# Reading the Interface Between a Nanobody and a MarR Regulator

Target, a MarR family winged helix-turn-helix transcriptional regulator: MLHTLAHKGPMRLTTLKASEQITQPAITQLVSRLEREGLVERQPDPEDGRAVLVRVTPAGAQIVRTRYEDRVRRFSQLIEALTPEERRTIGVALPASARMAALMDTER

Starting binder, a nanobody: QVQLQESGGGLVQPGGSLRLSCAASGDTSSIIVGGWYRQSPGKQRELVATIINEGDTHHVYSVKGRFTISRENAKNAWYLQMNSLKPEDTGVYYCHAILRSYLRSWGQGTQVTVSS

Structure prediction before any mutation:
């Protein structure tokens, strides 16, 4: 949830519920917990004053950045632990993976 | 391990000012977010403000424009300047840190009382 809010910006509870594929009580409970922890906040939707948006706080964004940095470091450690053959196998797949990403961007 | 110590609380008249201080000690390089929480009588502890860097701050709506969080990077200390205090600001104020491990560290709290 924090990752989604950090990248996509403020979202309504209904949009978050659909994105996380959970029940209304579950998303409300999760948002309330994260708000108490200072990681998200509720704010009125400026386009519709009856609706509530959920946004990530600077603290929540910092958590997302720290997790990303930790994943990058862990991935680098795993690459260093691979055999030469395993590294070559991953290297062979990189051009195809890059081409798939480029083809997806062309559809837009 | 991180230890947090608050200071600067007290009794003040409405419209007055106080400055809270939080000094961090121990493994202070592990702190990724500094902040302040408060707990009013009969209410849950609530966020007041957070700070990551000198200018990357957040204040909750009820204190925006009246309270200012700031940080002294070299001293691992952060502060809450509280101006235009109201009786509803009465409560125990807790210094708070989020660590790189995602654990949280709390101070013991300092009482702020705004009363005639």
């Amino acid at each position: 949830m924090l990752h989604t809010l950090a990248h996509k910006g403020p979202m309504r509870l209904t949009t978050l519920k659909a994105s996380e594929q959970i029940t209304q009580p579950a998303i409300t409970q999760l948002v309330s917990r994260l708000e108490r922890e200072g990681l998200v906040e509720r704010q009125p939707d400026p386009e519709d004053g009856r609706a509530v948006l959920v946004r990530v706080t600077p603290a929540g964004a910092q958590i997302v950045r720290t997790r990303y940095e930790d994943r990058v470091r862990r991935f680098s450690q795993l690459i260093e632990a691979l055999t030469p053959e395993e590294r070559r196998t991953i290297g062979v797949a990189l051009p195809a993976s890059a081409r798939m990403a480029a083809l997806m961007d062309t559809e837009r | 391990q991180v230890q947090l110590q608050e200071s600067g609380g007290g009794l003040v008249q409405p419209g007055g000012s106080l400055r809270l201080s939080c000094a961090a000690s121990g493994d202070t390089s592990s702190i990724i977010v500094g902040g302040w929480y408060r707990q009013s009588p009969g209410k849950q502890r609530e966020l007041v403000a957070t700070i990551i860097n000198e200018g990357d701050t957040h204040h909750v709506y009820s204190v925006k424009g009246r309270f200012t969080i700031s940080r002294e990077n070299a001293k691992n200390a952060w502060y809450l300047q509280m101006n235009s205090l109201k009786p509803e600001d009465t409560g125990v104020y807790y210094c708070h840190a989020i660590l790189r491990s995602y654990l949280r560290s709390w101070g013991q709290g300092t009482q702020v009382t705004v009363s005639s």

The site was mostly helical. Target residues P58, A59, Q62, I63 and T66 formed an uncharged patch, bordered by acidic E37, E41 and D70 and basic R65 and R67. Numbering runs sequentially along each chain and follows no antibody scheme.

All structures and binding effects here came from computation, not measurement. Each candidate was compared with the parent sequence, meaning the best design up to that point.

## 1. T50Y/H58R

In the binder's CDR2, T50 grazed target A59, while H58 hydrogen-bonded to target E41 and rested on P58. Together the mutations badly hurt predicted binding. No reliable pose emerged; either larger side chain may have crowded the interface.

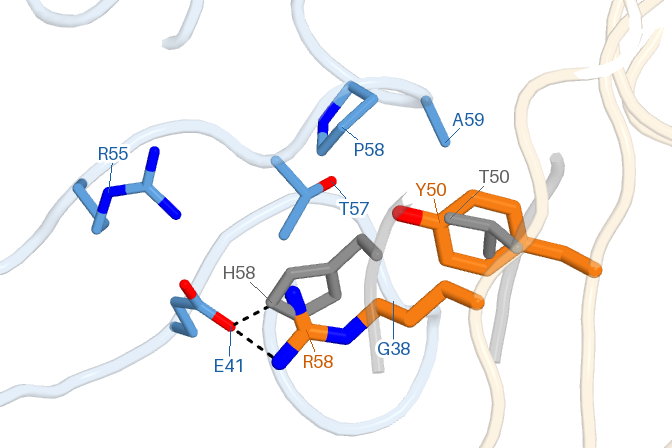
T50Y/H58R near target E41, P58 and A59, with old side chains gray, new ones orange and target residues blue. Throughout, dashed lines are the polar contacts of just the one model drawn; the discussion ignores those that don't recur across predictions.

## 2. V33Y

V33 in CDR1 sat against target A59 and Q62. The variant was predicted to bind far more weakly than the parent sequence. Its placement was uncertain, but a tyrosine ring plausibly needed more room than the compact valine had occupied.

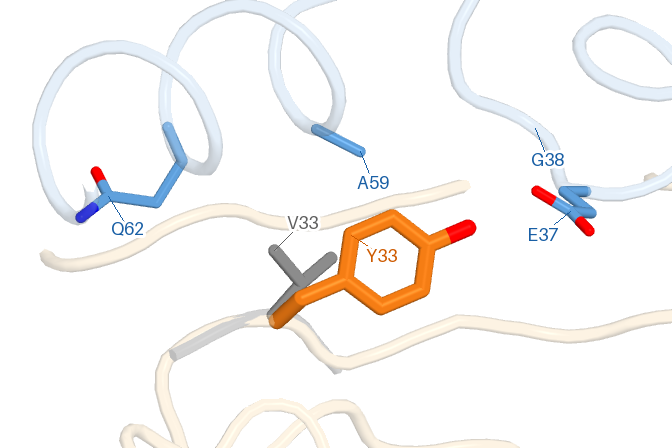
V33Y laid onto the parent's pose, near target A59 and Q62.

## 3. T50L/I52M

In CDR2, T50 lay at the edge of target A59, and I52 leaned on target P58 and Q62. For predicted binding, this pair was a large step backward. No dependable complex resulted. Both replacements were hydrophobic, so a poor fit in shape may have outweighed any benefit from burial.

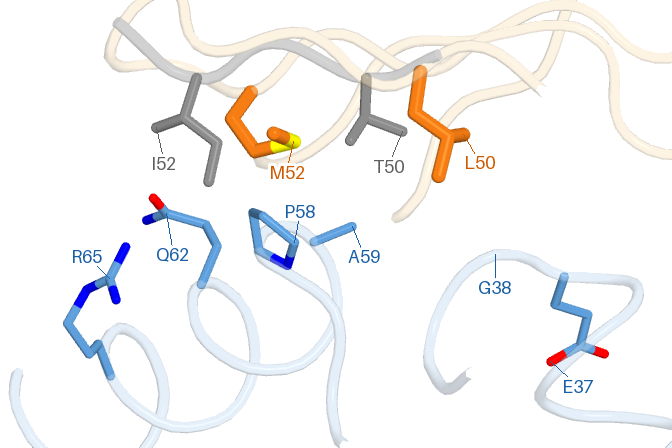
T50L/I52M beside target P58, A59 and Q62.

## 4. H58V

This mutation replaced only the CDR2 histidine that met target E41 and P58. The candidate was predicted to underperform the parent sequence and could not be placed with confidence. Valine is shorter and has no side-chain hydrogen-bond donor, which probably made it a poorer neighbor for glutamate.

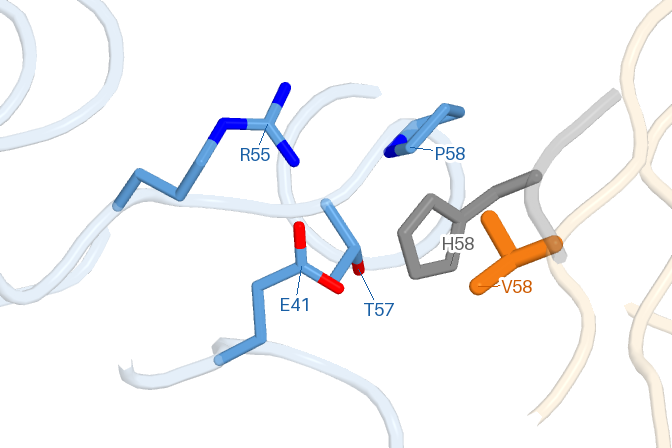
H58V with target E41 and P58.

## 5. Y102G/R104F

In CDR3, Y102 lay across target I63, T66 and R67, while R104 formed a salt bridge with target E37 and hydrogen-bonded to its backbone. The variant was expected to bind much worse. It had no trustworthy pose. Phenylalanine could not pair with an acid, and glycine may have loosened the loop, but their effects were not separated.

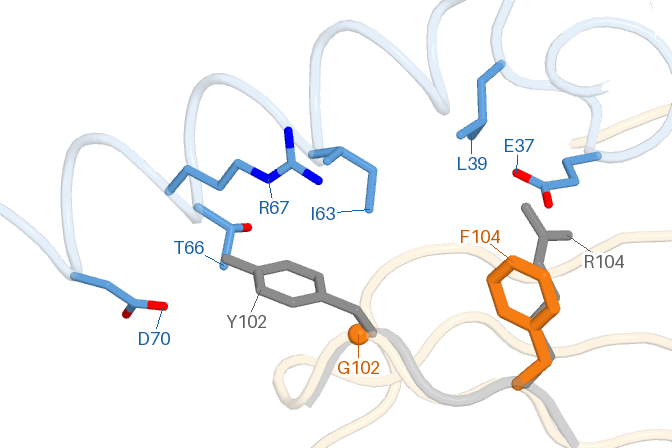
Y102G/R104F overlaid on the parent's pose, near target E37, I63, T66 and R67.

## 6. I98L/R100N

In CDR3, I98 brushed target L39 and I63, and R100 rested on target T66. The mutations sharply reduced predicted binding and left the pose unresolved. Altered branching at 98 could have mattered, as could lost reach and charge at 100.

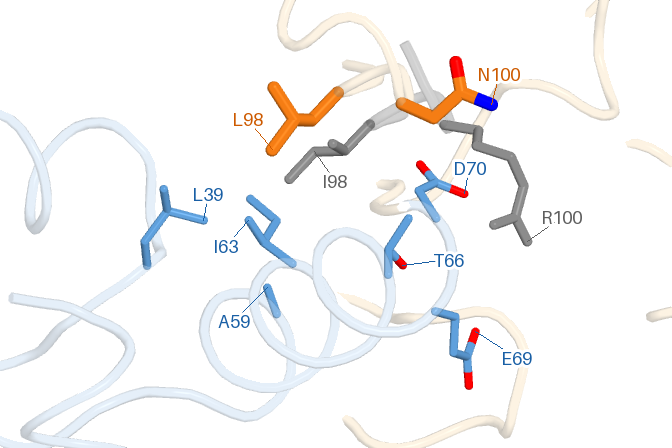
I98L/R100N near target L39, I63 and T66.

## 7. I32L/D56L

I32 in CDR1 contacted target T66, while D56 in CDR2 only skimmed target P58. The variant was predicted to bind more tightly and became the parent sequence.

Binder L32 still met T66, and L56 now settled against P58. Elsewhere, binder V33 and I52 lost contact with target Q62, and H58 lost its hydrogen bond to target E41. Leucine probably suited the nonpolar proline ring better than aspartate had, although neither mutation was tested alone.

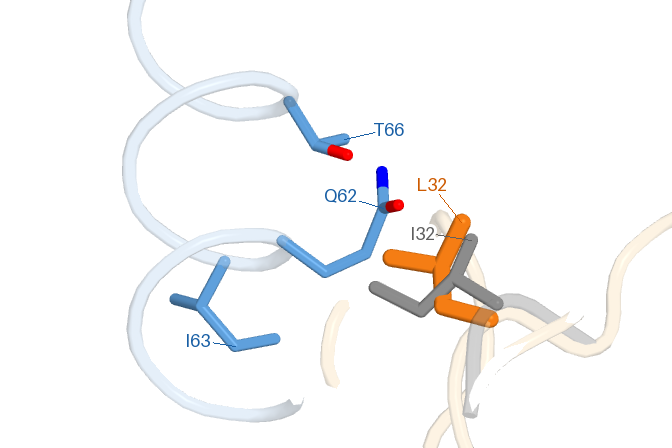
I32L beside target Q62, I63 and T66.

## 8. Y102W/R104P

Binder Y102 now lay on target T66 and R67, hydrogen-bonding to D70 and the R67 backbone; binder R104 still paired with target E37. In modelled binding, this candidate was a major setback, with no credible pose. Proline removed a charge and may have distorted CDR3, while tryptophan added bulk.

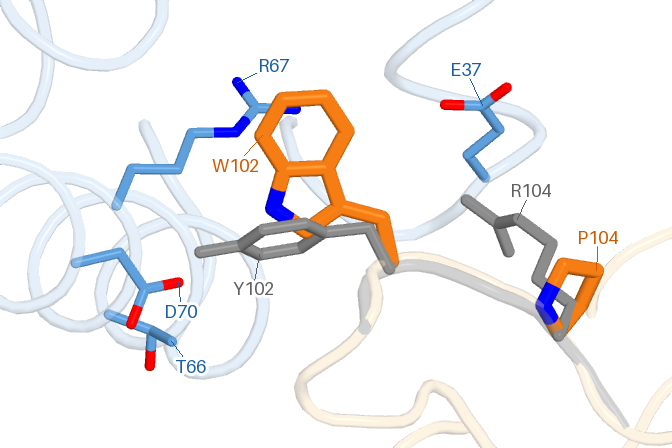
Y102W/R104P laid onto the parent's pose, near target E37, T66, R67 and D70.

## 9. I52K

I52 in CDR2 covered target P58 and A59. The lysine candidate fell far short of the parent sequence in the predictions. Its contacts could not be established, but burying a charge against nonpolar residues would probably have been costly.

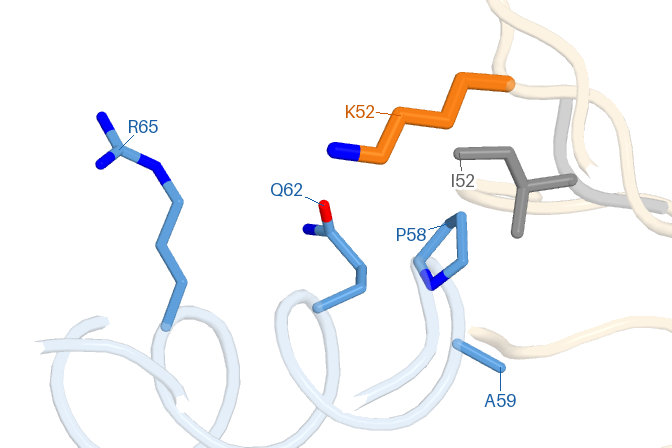
I52K near target P58, A59, Q62 and R65.

## 10. I98M/Y102L

In CDR3, I98 lightly touched target L39 and I63, while Y102 engaged target T66, R67 and D70. The variant was expected to bind far worse, and its position was uncertain. Leucine offered nothing polar to the charged neighbors, and methionine may have fitted poorly; either could have been responsible.

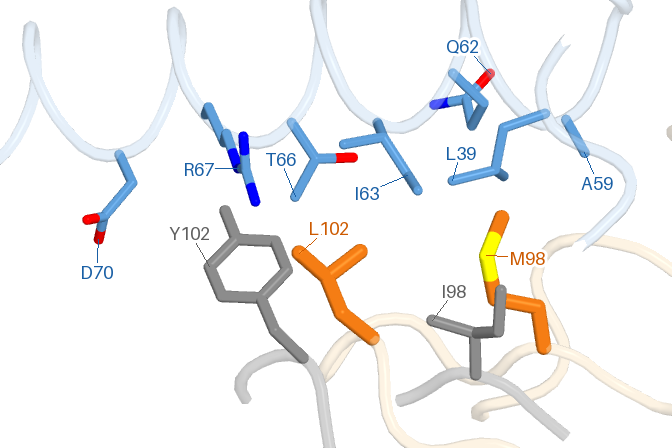
I98M/Y102L with target L39, I63, T66, R67 and D70.

## 11. E54K/R100S

E54 in CDR2 just reached target Q62 and R65, and R100 in CDR3 grazed target D70. The mutations hurt computed binding. Binder K54 found no consistent partner, while S100 remained marginally in touch with D70. Such faint contacts explained little, although both charge changes looked unfavorable beside basic R65 and acidic D70.

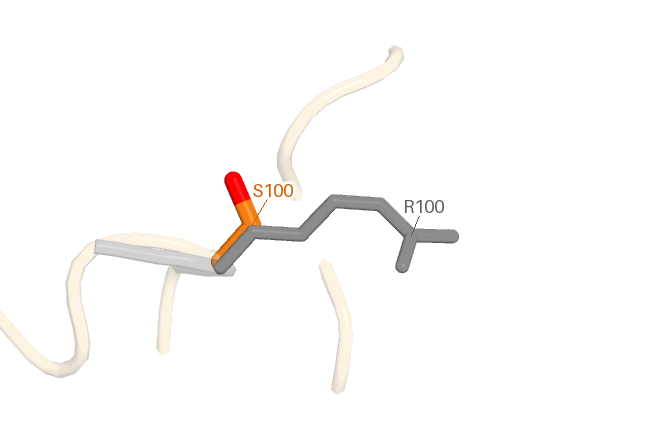
R100S, with no target residue near enough to be drawn.

## 12. Y102E

This mutation replaced the CDR3 tyrosine that lay on target T66 and R67 and hydrogen-bonded to D70 and the R67 backbone. Against the parent sequence, the variant was predicted to bind more tightly, and it was carried forward.

Binder E102 contacted target I63 and formed a salt bridge with R67. Glutamate offers a short nonpolar stem with a charged tip, and that charge pairing apparently outweighed the tyrosine's contacts.

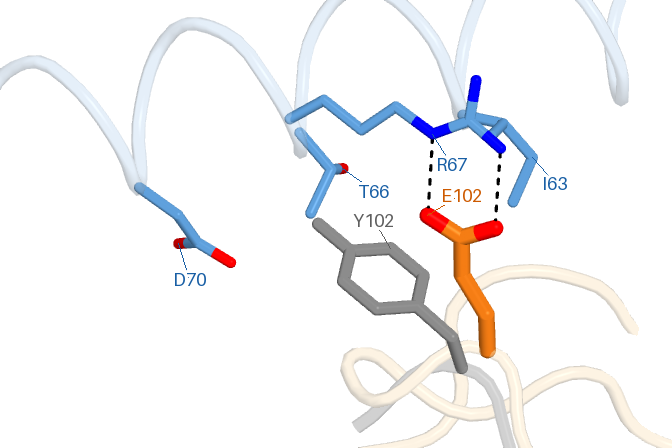
Y102E among target I63, T66, R67 and D70.

## 13. T57Q/H58K

In CDR2, binder T57 brushed target P58. Binder H58 lay against target T57 and E41, again hydrogen-bonding to the latter. For predicted binding, the pair was a large step backward, without a reliable pose. As in candidate 1, placing a positive charge near E41 was not enough. Histidine's shape may have mattered, though both candidates carried a second mutation.

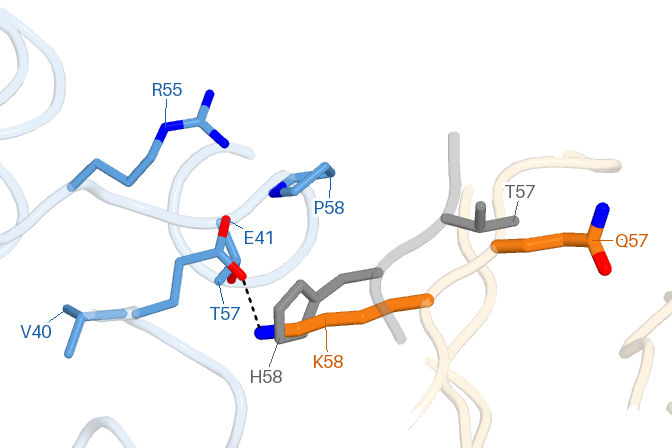
Binder T57Q/H58K near target E41, T57 and P58.

## 14. L32I/I52T

L32 in CDR1 touched target T66, and I52 in CDR2 rested on target P58 and A59. This candidate, which restored the original residue at 32, was predicted to outperform the parent sequence and replaced it.

Binder I32 reached target Q62 as well as T66, while T52 kept the contact with P58. Binder V33, T50 and R100 gained packing against target Q62, A59 and D70, respectively. The smaller threonine may have let the loops settle closer, but its contribution was not isolated.

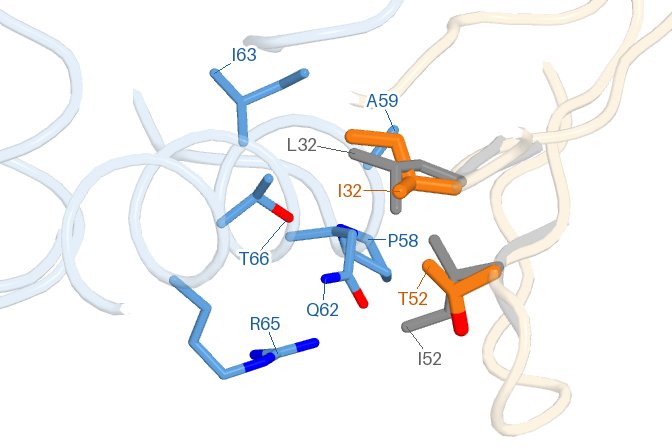
L32I/I52T beside target P58, A59, Q62 and T66.

## 15. E54D

E54 in CDR2 now formed a salt bridge with target R65. The variant was expected to bind about equally well, and the parent sequence was kept. The shorter aspartate scarcely reached R65, and binder T50 lost its packing against target A59, suggesting that neither interaction was decisive.

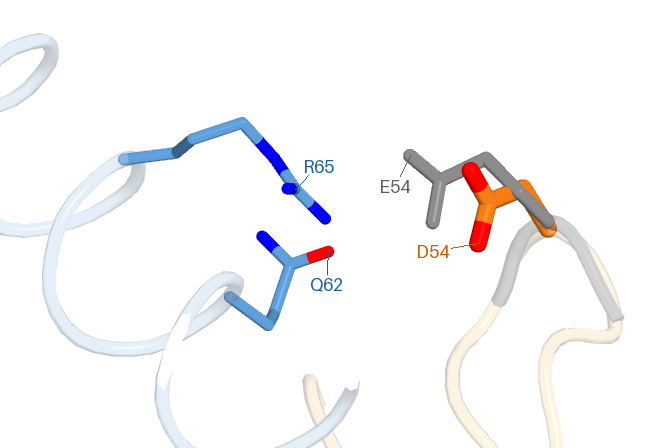
E54D near target Q62 and R65.

## 16. R104G

R104 in CDR3 lay against target E37 in a salt bridge. Removing its side chain severely hurt predicted binding.

Glycine made no lasting contact. Binder I32 and I98 gained packing on target I63, and T52 on target Q62, while binder I32 and V33 lost Q62 and R100 lost target D70. This single mutation suggested that the arginine anchored the wider interface, though glycine's flexibility may also have contributed.

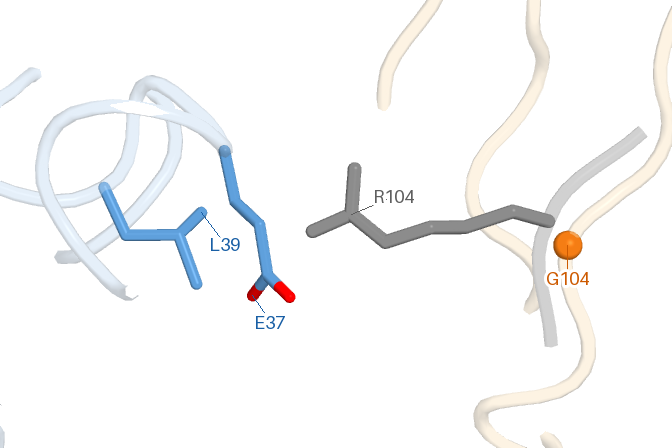
R104G beside target E37 and L39.

## 17. E102Y

E102 in CDR3 touched target I63 and paired with R67. The variant was predicted to bind more weakly than the parent sequence, so glutamate stayed.

Tyrosine lay across target I63, T66 and R67 and recovered its hydrogen bonds to D70 and the R67 backbone, but the salt bridge was gone. As in candidate 12, matching charge seemed to count for more than broader contact.

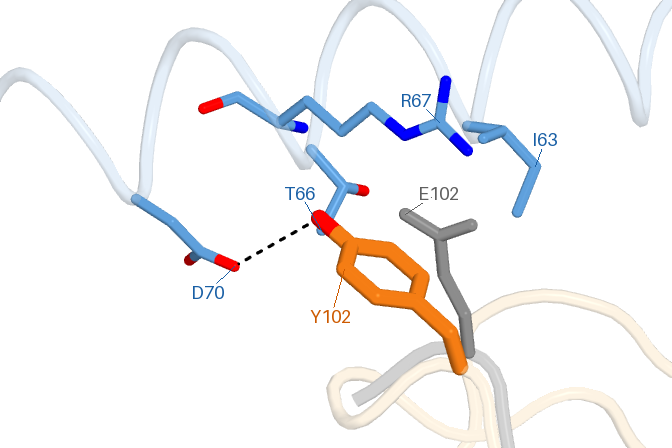
E102Y among target I63, T66, R67 and D70.

## What the target wants from a binder

The best design overall: QVQLQESGGGLVQPGGSLRLSCAASGDTSSIIVGGWYRQSPGKQRELVATITNEGLTHHVYSVKGRFTISRENAKNAWYLQMNSLKPEDTGVYYCHAILRSELRSWGQGTQVTVSS

It carried I52T/D56L/Y102E and was predicted to bind far better than the starting nanobody, with moderate confidence in the modelled interface.

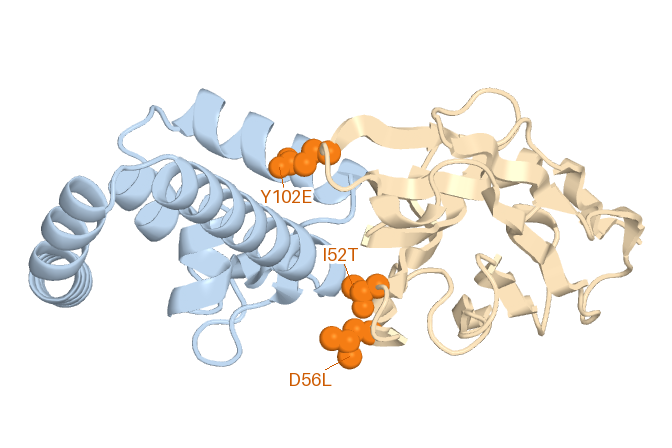
The final complex, with the target pale blue, the binder pale orange and side chains that differ from the start shown as orange spheres.

The predictions favored complementary charges in CDR3, with the clearest evidence for arginine at 104 facing target E37 and glutamate at 102 facing target R67. Binder R100 also paired with target D70, although it sat near the like charge of target R73 and was never mutated alone. At binder position 54, either acidic residue served.

Over the uncharged patch, the favored design used modestly sized neutral side chains: I32 and V33 against target A59, Q62 and T66, and T50, T52 and L56 against target P58 and A59. Histidine remained preferred at binder position 58, beside target E41, while framework Y37 and L47 met the target stretch from R36 to G38.

The predictions argued against tyrosine at binder position 33, lysine at 52, valine at 58 and loss of the arginine at 104. Larger residues at 50 and replacements for I98 also looked risky, though that evidence came only from paired mutations.